Antibody substitutions at the surface of HPr

The target was the phosphocarrier protein HPr from Clostridiaceae: MKVLKYTFKTEMALHARPTTMIISEANKFKSDIRIEKDNINVNAKSLISVLSLVVEKGDTIKIVIEGSDEEEAYNSIKNLFESLEN

The starting antibody Fv, numbered sequentially along each chain, was: VH: EVQLVQSGAEVKKPGESLKISCKGSGYTSILDEYGWVRQMPGKGLEWMGIIRPFNGHARYSPSFQGQVTISADKSITTAYLQWSSLKASDTAMYYCARSALYSHLAYWGQGTLVTVSS VL: DIVMTQTPLSSPVTLGQPASISCRSSQSLYNKAFGNLLSWLQQRPGQPPRLLIYDASKRFSGVPDRFSGSGAGTDFTLKISRVEAEDVGVYYCMQDLRFPLTFGGGTKVEIK

Folding the sequences together gives this model.
């Protein structure tokens, strides 16, 4: 099990492109990938689930990754979130 | 074909409430976002805020936070802009715009003129 | 907030001649994942705005190829290669990178 904590640094204008990239990236891996914020836990591989998540500058999310390829998934997801903000 | 049809022009007095609407038609997606833009007479464009009807989450420009309420009814594909107490300085054209492709403000409604005078 | 500055305020142009509009942002509009998140809008007299260019240089559906966008980072340009009568109006740049979304002050294109 790998846990990634990510804190949003900017007032990023999140829209369809970032959401679809997160889902596409998560779906590359066999690992279970879940995003937690404010007692809401969503499947990062599901568009509907990710769209129910509300995030703003300064919010921290936890991304819980568990599976046979969890190391690769962790690194890939971490890099994706960093690139989306910069 | 994407179309945004806004409610008709309004003539109001200071202190009155108002709710204007923007109905989308054509292809719809749970990813769709509806923004509101103000244009004061003879002036440029000001982004007021945006809402995703699927989850009801609205974001506001700091200049409009607490001044207006943005809401939506996803069952009829309609976004709303609402004032609890209008001011004369609210006299303006108000546009709604829908996201598409790689822009938050891709498709635009015809505008709703709001005139507030005593 | 990202401040958007447009020049000139007014651009009178002879029919069939080129027009060029400049936009500068107070911060870089470059995003590693998506490139330069700068849009151009056209507002013809008495009409709502319409999207012309997104991602600094990509034409939106139905926009004639005489409109082109260029630039990166903080400096952007909209060009109309041969101005037609229907191109009269006010042109706005807009940054699409961070909330609040912000617009330039506008550039009026008119036929002289």

All structures and binding outcomes here were predicted by computation, and none was measured.

The first variant put asparagine in place of heavy-chain Glu33, tyrosine in place of Phe54, leucine in place of Asn55 and tryptophan in place of Tyr102. On the target, the originals respectively grazed His15, covered Ile48 and Leu51, hydrogen-bonded to the Leu51 backbone and held Arg17. The variant ranked lower than the start, with no reliable binding pose. Leucine's side chain cannot hydrogen-bond, which may have contributed.

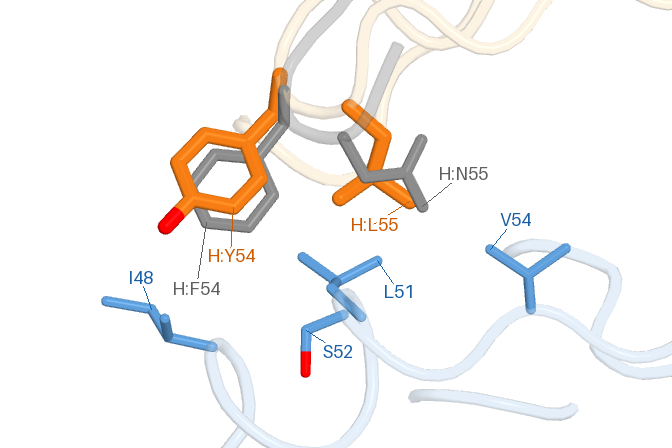
Heavy-chain Phe54 to tyrosine and Asn55 to leucine near target Ile48 and Leu51, with old side chains gray, new ones orange and target residues blue. In every panel, a dashed line is a polar contact in that particular model; the text follows the consensus of the predictions, so the two can differ.

Next came valine in place of heavy-chain Arg59 and aspartate in place of His104, with glutamate in place of light-chain Leu37 and asparagine in place of Arg98. These positions had met the target's Val55 backbone, His15, Arg17 (faintly) and Thr10. Binding was predicted to weaken, and the placement became uncertain. The added negative charge may have suited the target's nearby glutamates poorly.

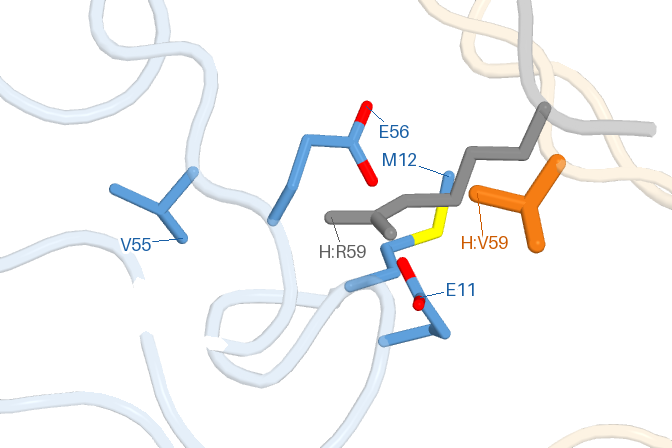
Heavy-chain Arg59 to valine near target Glu11, Val55 and Glu56.

Another variant had lysine in place of heavy-chain Glu33 and tyrosine in place of Arg52, plus glycine in place of light-chain Lys32 and valine in place of Ala33. The heavy-chain pair had bordered target His15 and Leu51, and the light-chain pair Met21, Ser83 and Leu84. It underperformed in silico, leaving no dependable structure to show why.

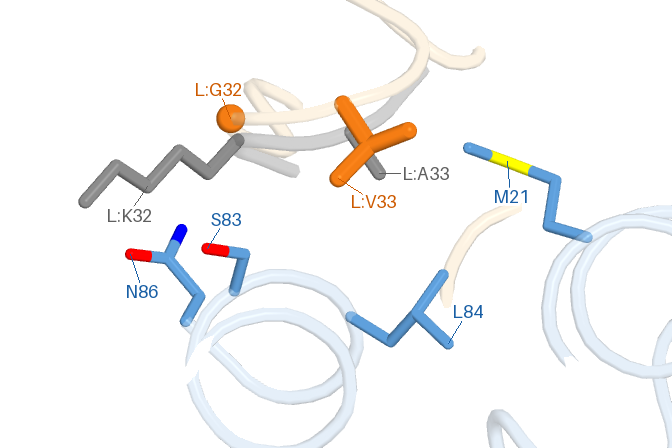
Light-chain Ala33 to valine and Lys32 to glycine near target Met21, Ser83 and Leu84.

Methionine in place of heavy-chain Ile30, phenylalanine in place of Leu31 and tryptophan in place of Arg52 altered residues covering target Ala16, Thr20, Leu47 and Leu51. Tryptophan also replaced light-chain Phe99, which lay against target Met12. The set was predicted to be damaging. No clear pose emerged, perhaps because the large rings crowded the interface.

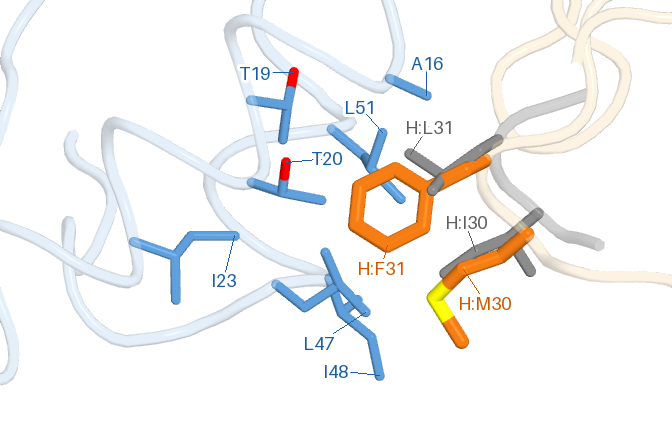
Heavy-chain Leu31 to phenylalanine and Ile30 to methionine near target Ala16, Leu47 and Leu51.

Aspartate was then tried in place of light-chain Phe34, which nestled against target Arg17, Pro18, Met21 and Leu84. Tyrosine replaced light-chain Leu97, which skimmed target Met12. This variant ranked far lower and could not be placed reliably. A charge on that largely nonpolar patch was a plausible cause, though neither substitution was tested alone.

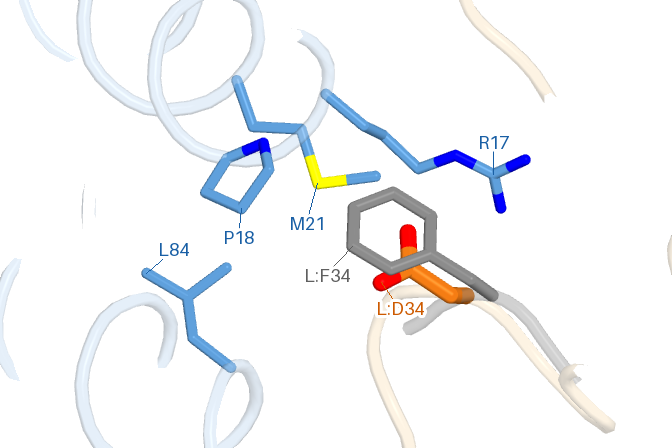
Light-chain Phe34 to aspartate near target Arg17, Pro18, Met21 and Leu84.

Tyrosine went in place of both heavy-chain His104 and light-chain Phe99, which had touched target His15 and Met12. The pair was predicted to be tolerated, and the start remained the current lead. The heavy-chain tyrosine hydrogen-bonded to the target backbone at Ala13 and His15, while the light-chain one lay along Glu11 to Ala13. The new bonds may only have repaid the cost of displacing water.

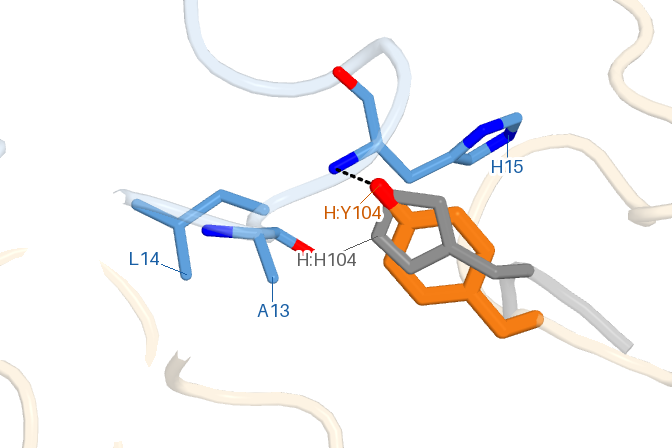
Heavy-chain His104 to tyrosine near target Ala13 and His15.

Valine in place of heavy-chain Ile30 and tyrosine in place of Arg52 accompanied glycine in place of light-chain Ala33. The heavy-chain pair had covered target Leu47 and Leu51, and the alanine Met21 and Leu84. The result ranked lower, without a convincing pose. Trimming two nonpolar side chains may have loosened the fit.

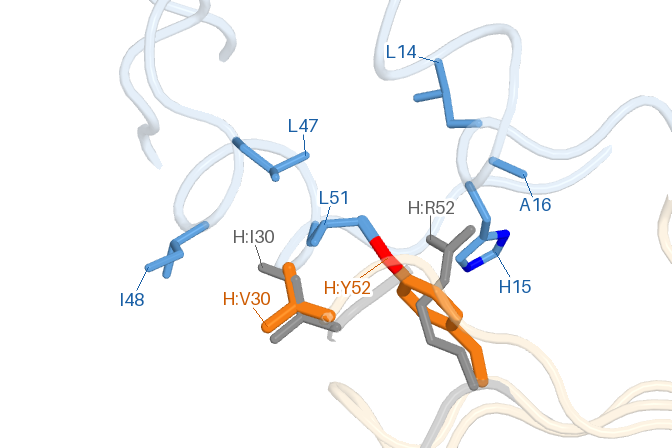
Heavy-chain Ile30 to valine and Arg52 to tyrosine near target His15, Leu47 and Leu51.

The next variant had valine in place of heavy-chain Ile30 and Leu31, both resting on target Leu47 and Leu51, and asparagine in place of light-chain Phe99, beside target Met12. It ranked about level and was not kept. Val30 lost target Leu47 and Val31 lost Thr20, but the asparagine engaged target Glu11 to Ala13, and heavy-chain Leu101 reached target Ala16. Gains and losses possibly cancelled.

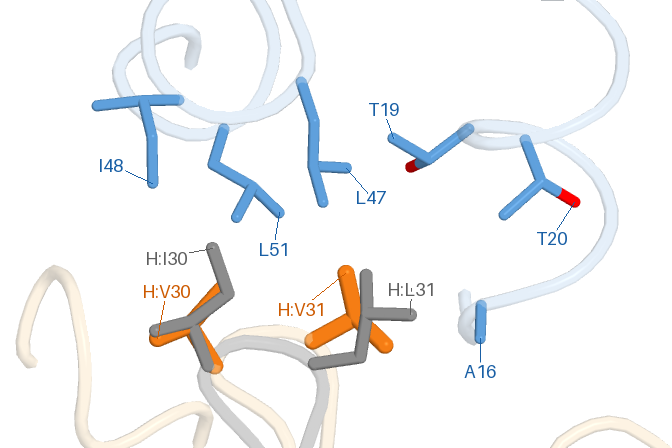
Heavy-chain Leu31 and Ile30 to valine near target Thr20, Leu47 and Leu51.

Serine in place of heavy-chain His104 was paired with tyrosine in place of light-chain Phe99, revisiting the contacts with target His15 and Met12. This outperformed the start in silico and became the current lead. The serine made no lasting contact, and the tyrosine leaned on target Glu11. Only position 104 distinguished this from the double-tyrosine variant, suggesting that a small residue fitted better there, though the contacts did not explain the gain.

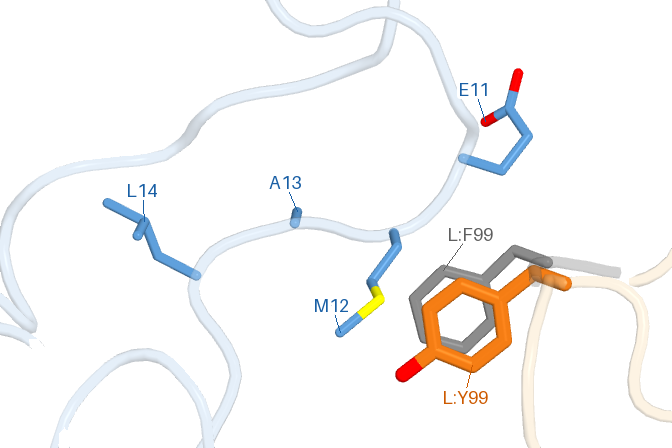
Light-chain Phe99 to tyrosine near target Glu11 and Met12.

On that lead, leucine went in place of heavy-chain Ile30 and lysine in place of Arg52. Both originals touched target Leu51, with the isoleucine also reaching Leu47 and the arginine bonding to the Leu14 backbone. Predicted binding weakened. Leucine kept only Leu51, lysine held nothing steadily, and light-chain Tyr99 lost target Glu11. Preserving hydrophobicity and charge was apparently insufficient when shape changed.

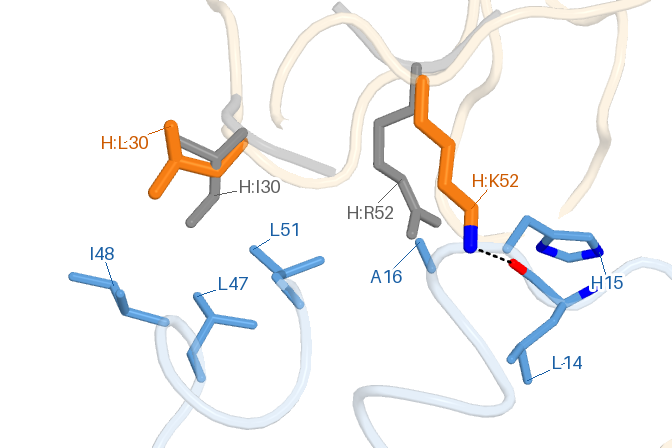
Heavy-chain Ile30 to leucine and Arg52 to lysine near target Leu14, Leu47 and Leu51.

Tyrosine in place of heavy-chain Ile30, aspartate in place of Asn55 and glutamine in place of Arg59 came with phenylalanine in place of light-chain Tyr99. The first two positions had engaged target Leu51, and the others Glu11, the arginine through a salt bridge. The variant underperformed in silico. Tyrosine met target Ile48 and Leu51, and phenylalanine Ala13 and His15, but aspartate disengaged and glutamine merely brushed His15. The lost polar bonds probably mattered.

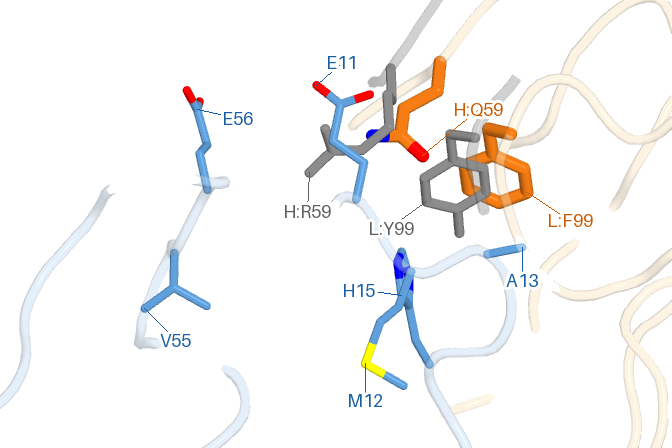
Light-chain Tyr99 to phenylalanine and heavy-chain Arg59 to glutamine near target Glu11, Ala13 and His15.

Tryptophan was put in place of heavy-chain Leu101, which touched target Ala16 and Arg17. Alongside it, phenylalanine replaced light-chain Tyr30, which grazed target Asn86, and isoleucine replaced light-chain Ala33, which met target Ser83 and Leu84. Predicted to be advantageous, all three entered the current lead. Tryptophan lay against Arg17 and bonded to it through its own backbone, isoleucine added target Met21, and phenylalanine stayed peripheral. Fuller nonpolar packing was a likely reason, though contacts also shifted elsewhere.

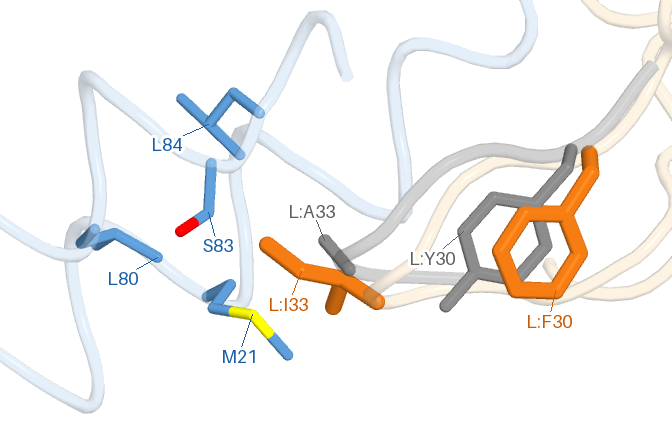
Light-chain Ala33 to isoleucine and Tyr30 to phenylalanine near target Met21, Ser83 and Leu84.

Aspartate in place of heavy-chain Asn55 was then combined with arginine in place of Ser103. The asparagine had bonded to the target's Leu51 backbone, while the serine scarcely reached Leu14. Binding was predicted to weaken sharply, and no trustworthy pose remained. Aspartate lacks asparagine's side-chain hydrogen-bond donor, which could explain both setbacks involving it, although the bulky arginine may also have clashed.

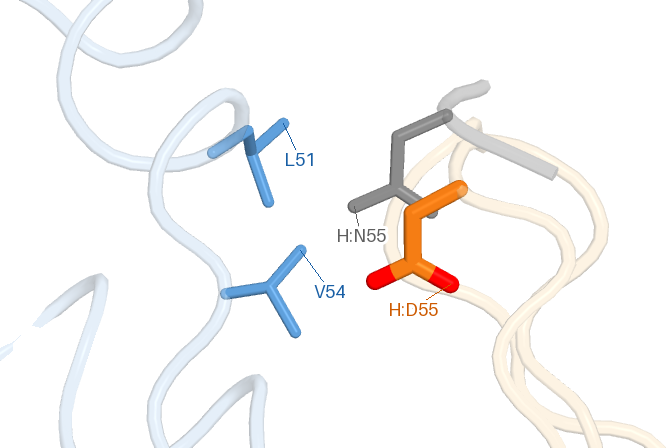
Heavy-chain Asn55 to aspartate near target Leu51 and Val54.

Tyrosine in place of heavy-chain Phe54 joined glycine in place of light-chain Leu37 and asparagine in place of Asp55. On the target, these had respectively covered Ile48 and Leu51, touched Leu14 and formed a salt bridge with Arg17. The variant ranked far lower, its pose unresolved. Losing the charge pair was one possible cause, as were lost packing and a hydroxyl on a nonpolar patch.

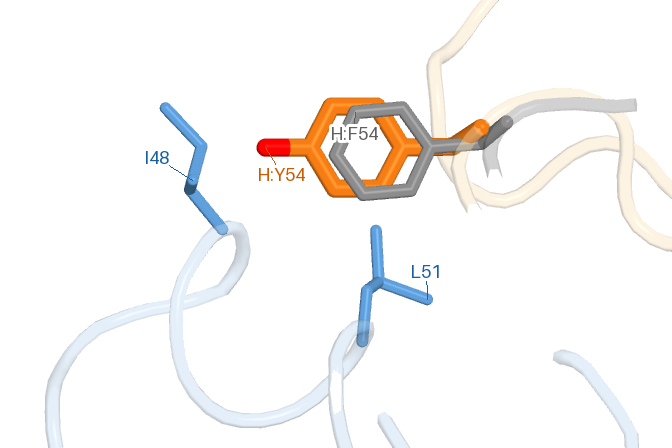
Heavy-chain Phe54 to tyrosine near target Ile48 and Leu51.

Methionine in place of heavy-chain Leu31, serine in place of Glu33 and glutamine in place of Arg52 came with leucine in place of light-chain Tyr99. On the target, the old leucine had touched Thr19, Leu47 and Leu51, the glutamate His15, the arginine Leu51, and the tyrosine Glu11 to Ala13 plus His15. The set was predicted to strengthen binding and became the current lead. Methionine added target Ala16, glutamine took over hydrogen bonding to His15 as serine let go, and the new leucine kept a backbone bond with Glu11. The heavy-chain substitutions at 33 and 52 may have cooperated, since they removed opposite charges together.

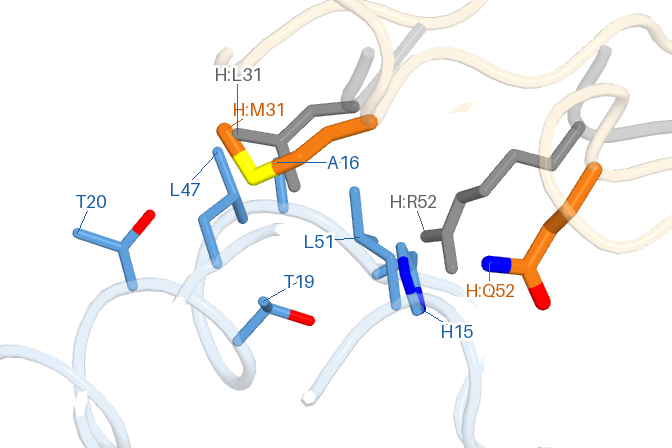
Heavy-chain Leu31 to methionine and Arg52 to glutamine near target His15, Ala16 and Leu51.

Histidine in place of heavy-chain Tyr102 was tried with methionine in place of light-chain Phe34 and phenylalanine in place of Leu97. The tyrosine and leucine had made backbone bonds to target Arg17 and Ala13, while Phe34 covered target Arg17, Pro18, Met21 and Leu84. This was predicted to be severely damaging. Histidine kept its bond, but the Ala13 bond vanished, methionine traded Met21 and Leu84 for target His15, and heavy-chain Gln52 lost His15. Uncovering the nonpolar patch plausibly contributed.

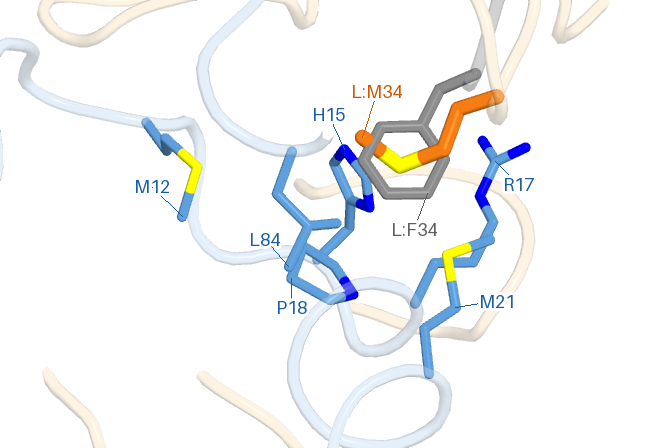
Light-chain Phe34 to methionine near target His15, Pro18, Met21 and Leu84.

The best design was therefore the lead carrying heavy-chain Met31, Ser33, Gln52, Trp101 and Ser104 with light-chain Phe30, Ile33 and Leu99, which ranked far higher than the start and had a confidently predicted interface: VH: EVQLVQSGAEVKKPGESLKISCKGSGYTSIMDSYGWVRQMPGKGLEWMGIIQPFNGHARYSPSFQGQVTISADKSITTAYLQWSSLKASDTAMYYCARSAWYSSLAYWGQGTLVTVSS VL: DIVMTQTPLSSPVTLGQPASISCRSSQSLFNKIFGNLLSWLQQRPGQPPRLLIYDASKRFSGVPDRFSGSGAGTDFTLKISRVEAEDVGVYYCMQDLRLPLTFGGGTKVEIK

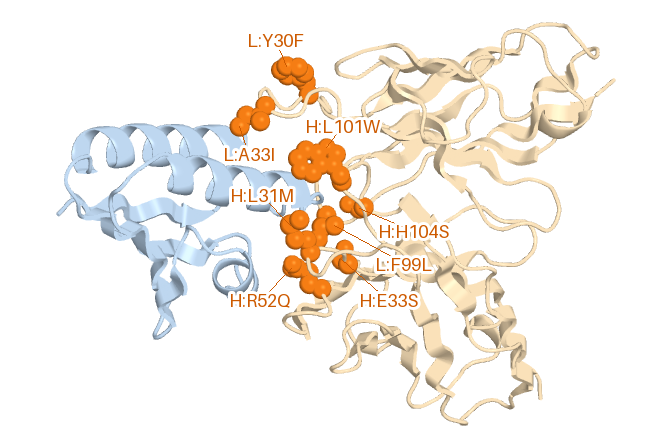
The final complex, with the target pale blue, the binder pale orange and side chains that differ from the start as orange spheres.

Overall, the predictions favored nonpolar cover for two target patches: heavy-chain Ile30, Met31 and Phe54 around Leu47 and Leu51, and light-chain Ile33 and Phe34 over Met21 and Leu84. Target Arg17 was best served by an acid at light-chain 55, a large ring at heavy-chain 101 and backbone bonds from heavy-chain 101 and 102. Neutral amides at heavy-chain 52 and 55 suited target His15 and the Leu51 backbone, while heavy-chain Arg59 paired with target Glu11 and Glu56. Small serine was preferred at heavy-chain 104, and light-chain 99 accepted varied side chains.

The predictions argued against replacing light-chain Phe34, neutralizing light-chain Asp55 or heavy-chain Arg59, putting an acid at heavy-chain 55, or adding a ring at heavy-chain 52. Because the substitutions came in groups, these position-by-position preferences remained inferences.